Residue replacements in an antibody Fv modelled against an acyl carrier protein

The target was an acyl carrier protein from an unclassified Streptomyces, possibly a single domain of it: MTVQEDQQVHPAQPAQTAVPVPPVQSVADVRVVEQQLCELFAEVLGLPDIDPQDSFFDLGGHSLLASRLVRSVSTRYGVKVPLRRFYEAPTAAAVAQHLHTA

The starting Fv had a heavy chain (HC) and a light chain (LC), each numbered sequentially: VH: QVQLQESGPGLVKPSQTLSLSCTVSGGSINGRVSVWSWIRQYPGKGLEWIGYIYYKGSTSYNPSLKSRITISQHTSENQFSLKLNSVTVADTAVYYCARYNPNGSDGGATTIWGQGTMVTVSS VL: QSVLTQPPSASGSPGQSVTISCTGTSSDIGLYDHVSWYQHHPGKAPKLIISEVSNRPSGVPDRFSGSKSGNTASLTVSGLQAEDEAEYYCSSGPSSKKYVFGGGTKLTVL

In silico complex, binder last:
């Protein structure tokens, strides 16, 4: 029996000036996303956990699983992750950075 | 080829601690992404997962047994172990060790089981 | 923790086909392909016969096949032979620190 939790954080923004923008995402936001991605990688790969720098393909990933992963990420975060970019850096850390800067 | 063999006492008295070892040959207990499990089968019943230890040392235990379980790696002996505290006759079962690896020798996920060892809890 | 549901028994005559079901949640079965099937003859080690829903390891006869639809995985044993009489278990995991087993199905060859 296993328990797990997913979570995400969005800073609330006050509308005090003419153009209050959402807060710039912090290092903590990237770290939260990175951990969420490690959990997603582990689910797709069938593993208890993975480290953020682990290569998806070194852990038993293959092209069908990679396509499934990238689609799930794009759907969950609303940011397209091109499959080619994933193959170039197939780690939870790299995907988290892509999502942070997109 | 990886092989697993359980060892330990066949008879344990109630309230004692059951201690079992699983000896790994043909591979390393530290083999990457391996998940090392203990599973048992009650007489006339199905399989029950007890817990595992991941190659990196982290553990996960069946919540119904968690307070009584310790699973450990013993790297120098290429073994992993189960301790189950405070046993009762309800812990009488065949105990298996098993290795899961998502990237097995033929490229797919694989699970290899030991032969099992019968443990009877009786006065 | 969830338990995978299997019928307690199944049967067929030699040469026939039998399908054994394994039902769980979307996280156990529907969303991912981490279902395995084990054959267990009494007195022997359980043997992996299907992994990742439908992958058949080397040495497993091709009359064993696996599939899933929704939250139900299925093991089909075609061309039944006497040695197929055994207990069959499904499992899901060990993804995200979950590892669950079905209750088992006793397959009788008539």
């Amino acid at each position: 029996m296993t328990v797990q939790e997913d979570q995400q954080v969005h800073p609330a923004q006050p509308a005090q000036t003419a153009v209050p923008v959402p807060p710039v995402q912090s290092v903590a936001d990237v770290r939260v996303v990175e951990q969420q991605l490690c959990e997603l990688f582990a689910e797709v790969l069938g593993l208890p956990d993975i480290d953020p720098q682990d290569s998806f393909f070194d852990l038993g990933g293959h092209s069908l699983l990679a396509s499934r992963l990238v689609r799930s990420v794009s759907t969950r975060y609303g940011v397209k992750v091109p499959l080619r970019r994933f193959y170039e850096a197939p780690t939870a850390a790299a995907v988290a950075q892509h999502l942070h800067t997109a | 080829q990886v092989q697993l063999q359980e060892s330990g006492p066949g008879l344990v008295k109630p309230s004692q601690t059951l201690s079992l070892s699983c000896t790994v040959s043909g591979g390393s207990i530290n083999g990457r992404v391996s998940v090392w499990s203990w599973i048992r089968q009650y007489p006339g019943k199905g399989l029950e997962w007890i817990g595992y230890i991941y190659y990196k040392g982290s553990t996960s235990y069946n919540p119904s047994l968690k307070s009584r379980i310790t699973i450990s790696q013993h790297t120098s002996e290429n073994q992993f172990s189960l301790k189950l505290n405070s046993v009762t006759v309800a812990d009488t079962a065949v105990y298996y060790c098993a290795r899961y690896n998502p990237n097995g020798s033929d490229g797919g996920a694989t699970t290899i089981w030991g032969q099992g060892t019968m443990v009877t809890v009786s006065s | 923790q969830s338990v995978l549901t299997q019928p307690p028994s199944a049967s067929g005559s030699p040469g026939q086909s039998v399908t054994i079901s394994c039902t769980g949640t979307s996280s156990d079965i529907g969303l991912y392909d981490h279902v395995s099937w084990y054959q267990h003859h009494p007195g022997k080690a359980p043997k992996l016969i299907i992994s990742e829903v439908s992958n058949r390891p080397s040495g497993v006869p091709d009359r064993f096949s696996g599939s899933k639809s929704g939250n139900t995985a299925s093991l089909t044993v075609s061309g039944l032979q006497a040695e197929d009489e055994a207990e069959y278990y499904c499992s899901s995991g060990p993804s995200s620190k979950k590892y669950v087993f079905g209750g088992g199905t006793k397959l009788t060859v008539l």

All structures and outcomes below are computational predictions of interface quality, untested by experiment.

1. HC P102→A altered a CDR-H3 residue that rested against target L47. The mutant came out ahead in the prediction and became the parent. Alanine kept that contact, while HC R32 reached target L59 and HC Y54 reached L47. HC V33 lost L47, and HC K56 lost its salt bridge to target D49. Removing the proline constraint may have let the loops settle more favorably.

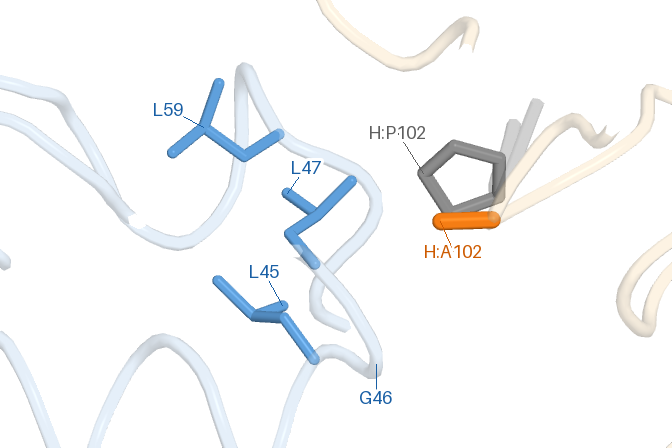
HC P102→A near target L47 and L59, with the old side chain gray, the new one orange and target residues blue. Each close-up shows one of several predicted models, with close polar atoms joined by dashes; some don't hold up in repeat predictions, and the text doesn't count them.

2. HC Y52→I + LC D33→W replaced a CDR-H2 tyrosine lying against target P48 and a CDR-L1 aspartate paired with target R68. Predicted binding was greatly reduced, and no reliable binding geometry emerged. Losing either the aromatic face or the negative charge could have been responsible.

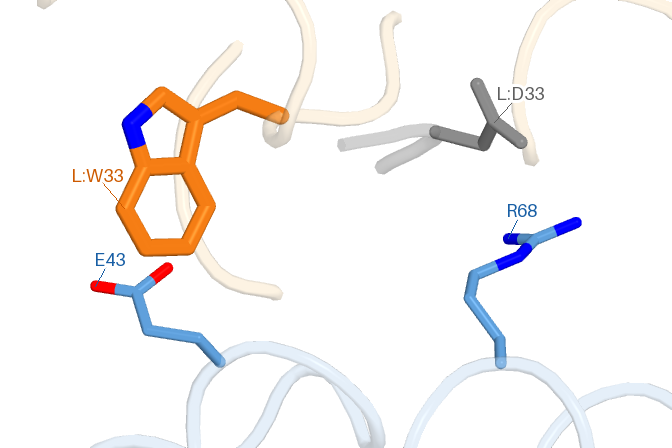
LC D33→W, superimposed on the parent's pose, with target E43 and R68.

3. In LC Y32→V + LC S95→L, the CDR-L1 tyrosine had touched target E43, and the CDR-L3 serine E43 and G46. The mutant scored far below the parent. Valine made no lasting contact and leucine only grazed G46. The Fv shifted, and LC H34 and S96 lost hydrogen bonds to E43. Aliphatic side chains may suit this acidic patch poorly, although the two effects were not separated.

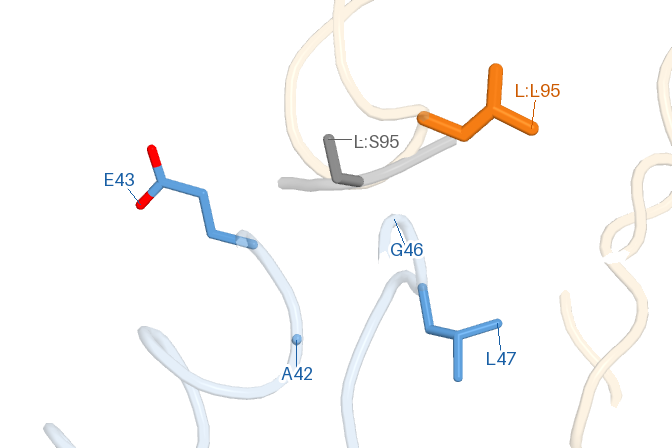
LC S95→L beside target E43, G46 and L47.

4. HC Y52→H + LC D33→E revisited the partners of target P48 and R68. This pair underperformed badly in silico. Glutamate preserved the salt bridge to R68, whereas histidine scarcely reached P48. The smaller, more polar ring was therefore the likelier cause, though the longer acid may also have mattered.

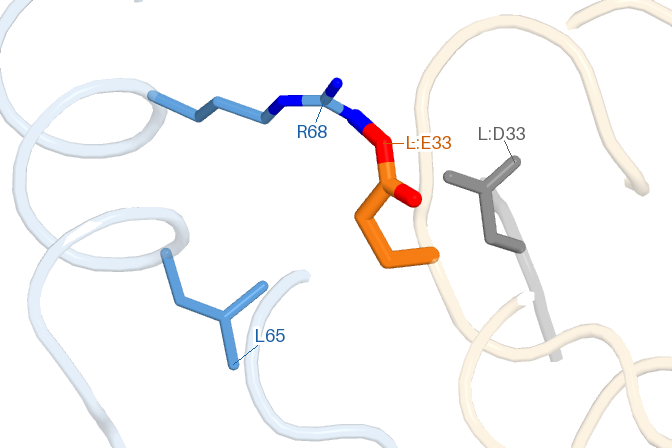
LC D33→E with target L65 and R68.

5. HC Y52→D changed only the tyrosine against target P48. It was predicted to destabilize the complex severely, and the Fv could not be placed with confidence. Aromatic rings stack well against proline, and a short carboxylate presumably offered no such surface while adding negative charge near an acidic loop.

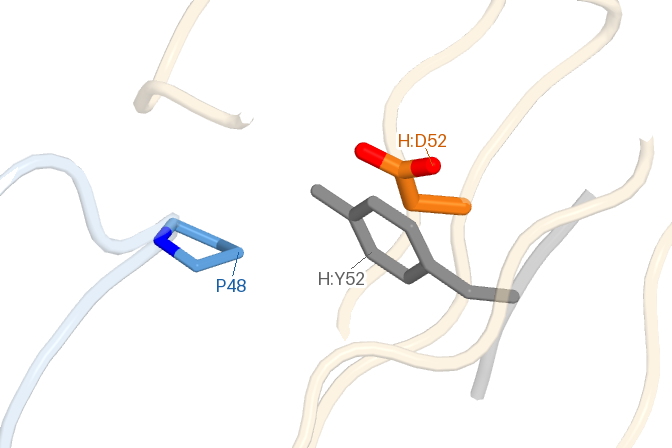
HC Y52→D next to target P48.

6. HC V33→G + HC G108→R combined a CDR-H1 valine touching target L59 with a CDR-H3 glycine that had no stable partner. Predicted binding improved, and both replacements were carried forward. The glycine lay at the margin of target L47 and L59, and the arginine brushed H62. HC R32 gained a salt bridge to target D58, HC N103 bonded to the D58 backbone, and HC K56 recovered D49, although HC Y54 lost L47. The benefit seemed largely indirect, perhaps through repositioned neighbors.

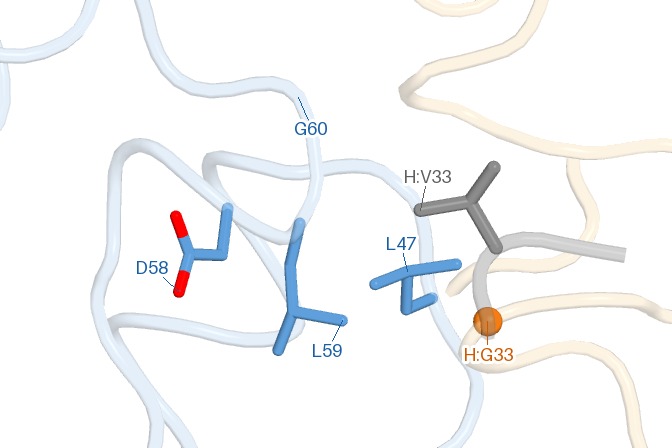
HC V33→G among target L47, D58, L59 and G60.

7. HC R32→S + HC Y52→M removed an arginine that paired with target D54 and D58 and touched L59, together with the tyrosine against P48. The mutant fell far behind in the prediction and gave no dependable pose. Serine cannot form those salt bridges and methionine lacks a ring, so either loss could explain the result.

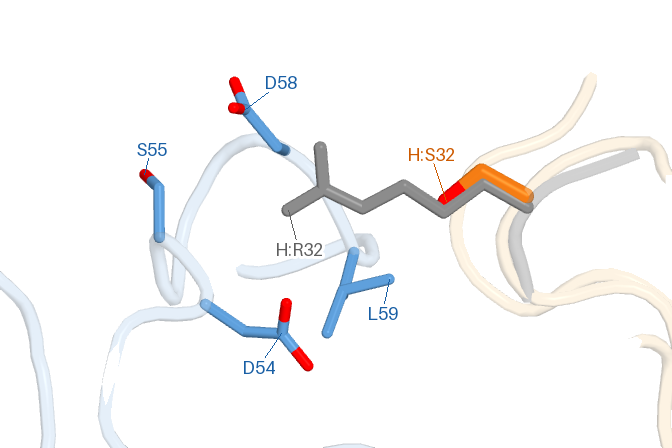
HC R32→S, overlaid on the parent's pose, with target D54, D58 and L59.

8. HC G33→R + LC S96→A involved the glycine skirting target L47 and L59 and a CDR-L3 serine hydrogen-bonded to target E43. Predicted binding dropped sharply. Arginine bonded to the D58 backbone and contacted L59, while alanine touched E43 and made a backbone bond to L47. However, the pose moved, HC R32 lost its D58 salt bridge and L59 contact, and HC Y54 lost its bond to the D49 backbone. The new arginine may have displaced its neighbor, but the missing hydroxyl could also have contributed.

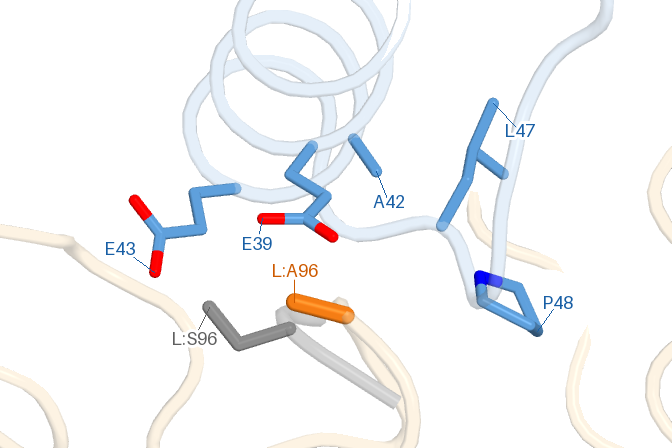
LC S96→A near target E43, L47 and P48, with the parent laid onto the mutant's pose.

9. HC R108→G reverted the arginine that brushed target H62. The mutant scored below the parent. Glycine had no regular contact, LC E52 lost its hydrogen bond to H62, and LC S95 left target E43. The arginine thus contributed in its own right, possibly by supporting nearby residues or complementing the target's negative charge.

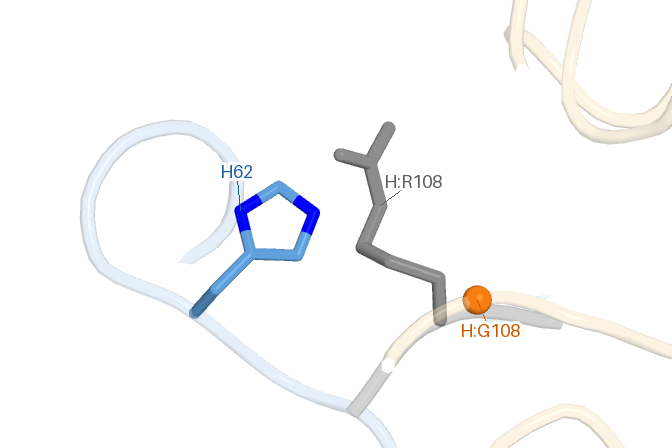
HC R108→G with target H62.

10. HC V35→Y + LC D33→W put large aromatics in place of a valine against target P48 and the aspartate paired with R68. The mutant underperformed by a wide margin in silico, with no credible docking arrangement. Crowding at P48 or loss of the salt bridge were both plausible causes.

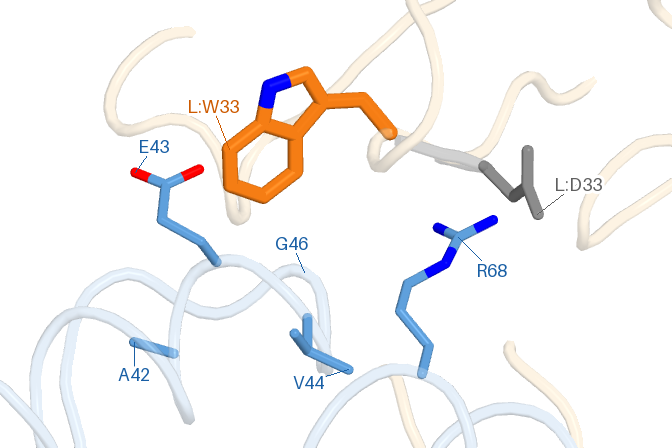
LC D33→W, placed on the parent's pose, near target E43, V44 and R68.

11. HC A102→I + HC N103→S altered adjacent CDR-H3 residues. The alanine had touched target L47, and the asparagine had bonded to the D58 backbone and lain against L59 and G60. Predicted binding was reduced. Isoleucine spread across L45, L47, L59 and G60, but serine only skimmed G60. HC R32 lost its salt bridge to target D58, while HC K56 gained one to D54. Broader hydrophobic contact apparently did not make up for the lost interactions with D58.

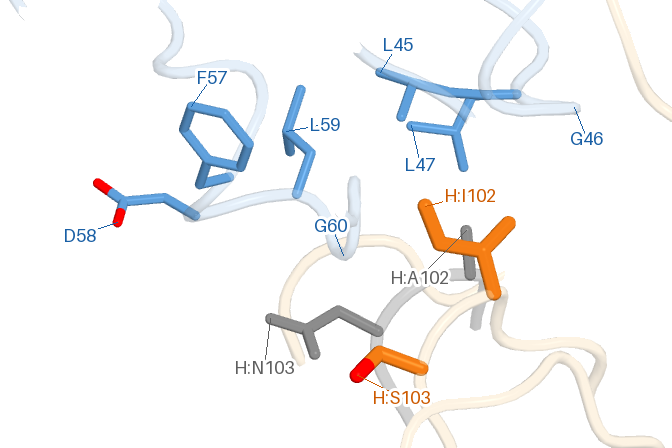
HC A102→I + HC N103→S around target L45, L47, D58, L59 and G60.

12. HC S58→T + LC G93→S enlarged a CDR-H2 serine at the fringe of target D49 and a CDR-L3 glycine with no consistent contact. The mutant outperformed the parent in silico and succeeded it. Threonine remained peripheral, whereas the new serine settled against target G46. LC Y32 also reached target R68, while LC S95 withdrew from E43 and G46. Filling space beside G46, which has no side chain, was a plausible but unisolated source of the gain.

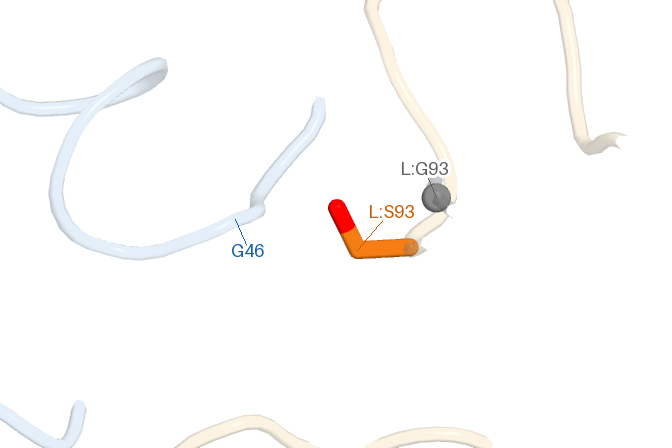
LC G93→S beside target G46.

13. HC Y100→H changed a CDR-H3 tyrosine only lightly in contact with target G46 and L47. The mutant came out far behind in the prediction. Histidine had no persistent contact and the Fv moved, separating HC R32 from target L59, HC A102 from L47 and HC N103 from the D58 backbone. The tyrosine probably supported the shape of the binding site, since its direct contacts hardly explained so large an effect.

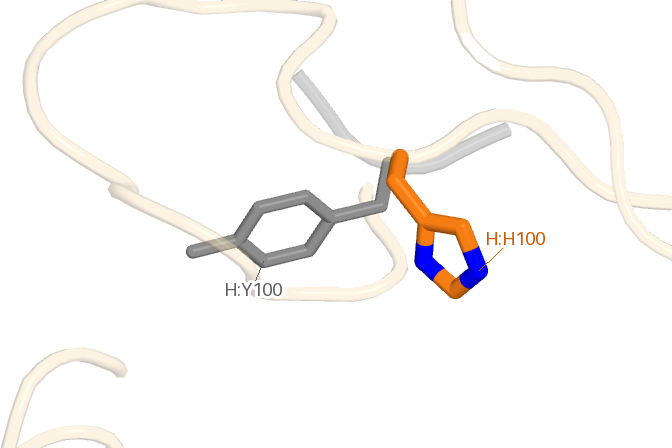
HC Y100→H, with the parent laid onto the mutant's pose and no target residue near enough to draw.

14. HC Y52→I + HC Y54→M replaced the CDR-H2 tyrosines against target P48, of which Y54 also touched D49 and bonded to its backbone. The pair was predicted to destabilize the complex strongly. Both new side chains still met P48, but that hydrogen bond disappeared, as did the HC A102 contact with target L47 and the HC N103 bond to D58. HC Y55 gained contacts with target D54 and L59. Hydrophobic bulk alone seemed a poor substitute for the rings.

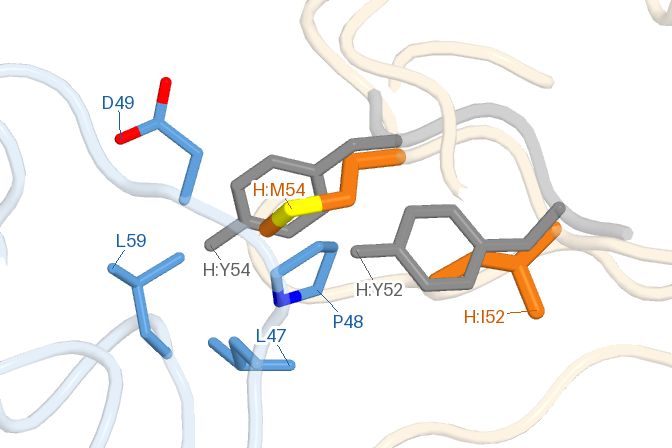
HC Y52→I + HC Y54→M near target P48 and D49, with the parent superimposed on the mutant's pose.

15. LC Y32→I + LC S95→D changed a tyrosine that hydrogen-bonded to target E43 and lay against E43, V44 and R68, plus a serine grazing L47 and P48. The mutant scored well below the parent. Neither new residue held a contact, the pose changed, and LC S93 left target G46. As with valine, an aliphatic residue at LC 32 probably lacked the tyrosine's reach and hydroxyl, although the added acid may also have been repelled.

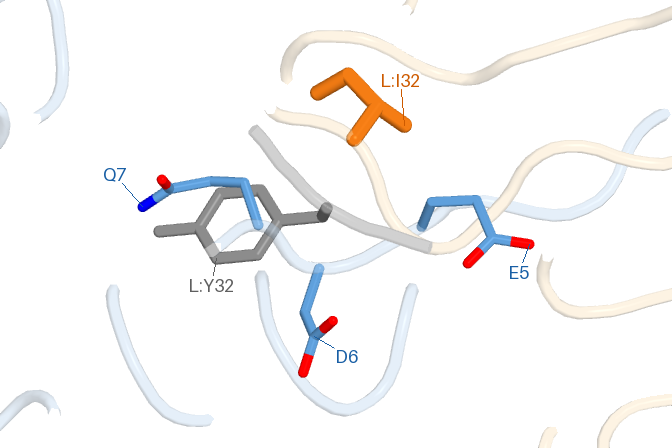
LC Y32→I with target E5, D6 and Q7, the parent being overlaid on the mutant's pose.

16. HC Y54→D altered only the tyrosine that covered target P48 and D49 and bonded to the D49 backbone. Predicted binding was much reduced. Aspartate made only marginal contact with either, HC K56 lost its salt bridge to target D51, and LC E52 lost its bond to H62. New hydrogen bonds from HC Y55 and K56 did not compensate. Loss of the ring and repulsion from the acidic loop were the likely reasons.

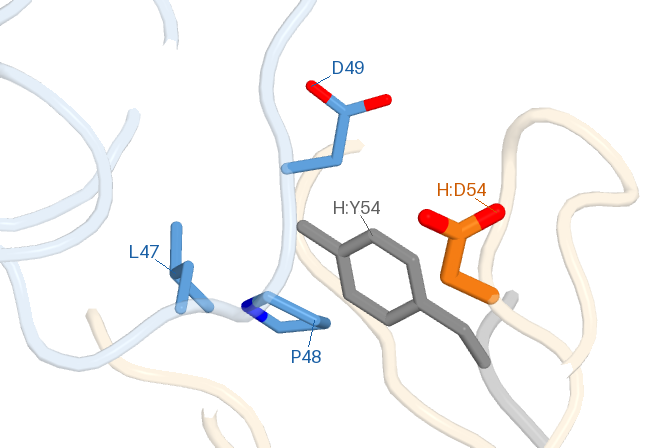
HC Y54→D with target L47, P48 and D49.

17. HC N103→S + LC S93→G shortened the asparagine engaging target D58, L59 and G60 and reverted the serine against G46. The mutant came out behind in the prediction. Both new residues kept only faint contacts, the bond to the D58 backbone was gone, and LC Y32 lost target R68. Both sites probably fitted more loosely, but their shares of the loss were unresolved.

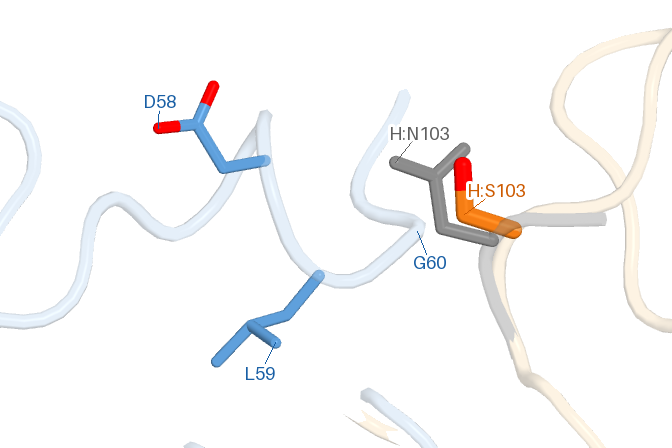
HC N103→S near target D58, L59 and G60, with the parent laid onto the mutant's pose.

The best design was mutant 12, carrying HC V33→G + HC S58→T + HC P102→A + HC G108→R + LC G93→S. It scored far above the starting Fv and had a confidently predicted interface: VH: QVQLQESGPGLVKPSQTLSLSCTVSGGSINGRGSVWSWIRQYPGKGLEWIGYIYYKGTTSYNPSLKSRITISQHTSENQFSLKLNSVTVADTAVYYCARYNANGSDGRATTIWGQGTMVTVSS VL: QSVLTQPPSASGSPGQSVTISCTGTSSDIGLYDHVSWYQHHPGKAPKLIISEVSNRPSGVPDRFSGSKSGNTASLTVSGLQAEDEAEYYCSSSPSSKKYVFGGGTKLTVL

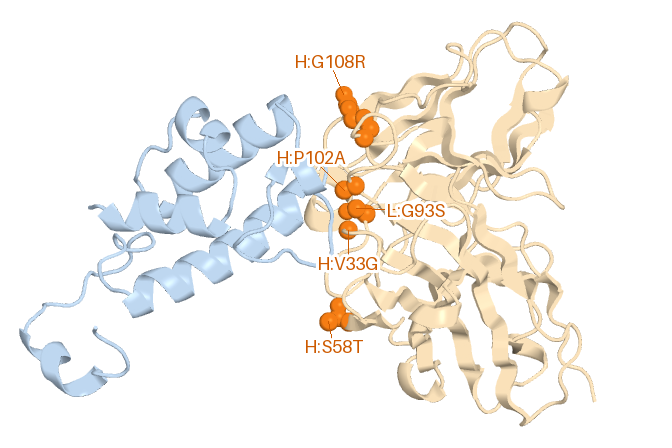
The whole final complex, with the target pale blue, the Fv pale orange and side chains that differ from the start as orange spheres.

Overall, the predictions favored a binder that enclosed the target's G46–D49 loop. Tyrosines at HC 52 and 54 lay against P48, assisted by HC V35, while the small HC A102 and LC S93 fitted against L47 and G46. On one flank, basic HC R32 and K56 complemented target D54, D49 and D51, and the amide-bearing HC N103 engaged the D58 backbone. On the other, LC Y32 and H34 supplied rings and hydrogen bonds to the helix end at target E43–L45, with Y32 also reaching R68. HC Y100 and R108 were preferred despite little direct contact.

The predictions most clearly disfavored acids at HC 52 or 54 and histidine at HC 100. Evidence from paired replacements also argued, less directly, against aliphatic residues at HC 52, HC 54 or LC 32, shorter side chains at HC 32 or 103, and bulky ones at HC 33, HC 35 or LC 33.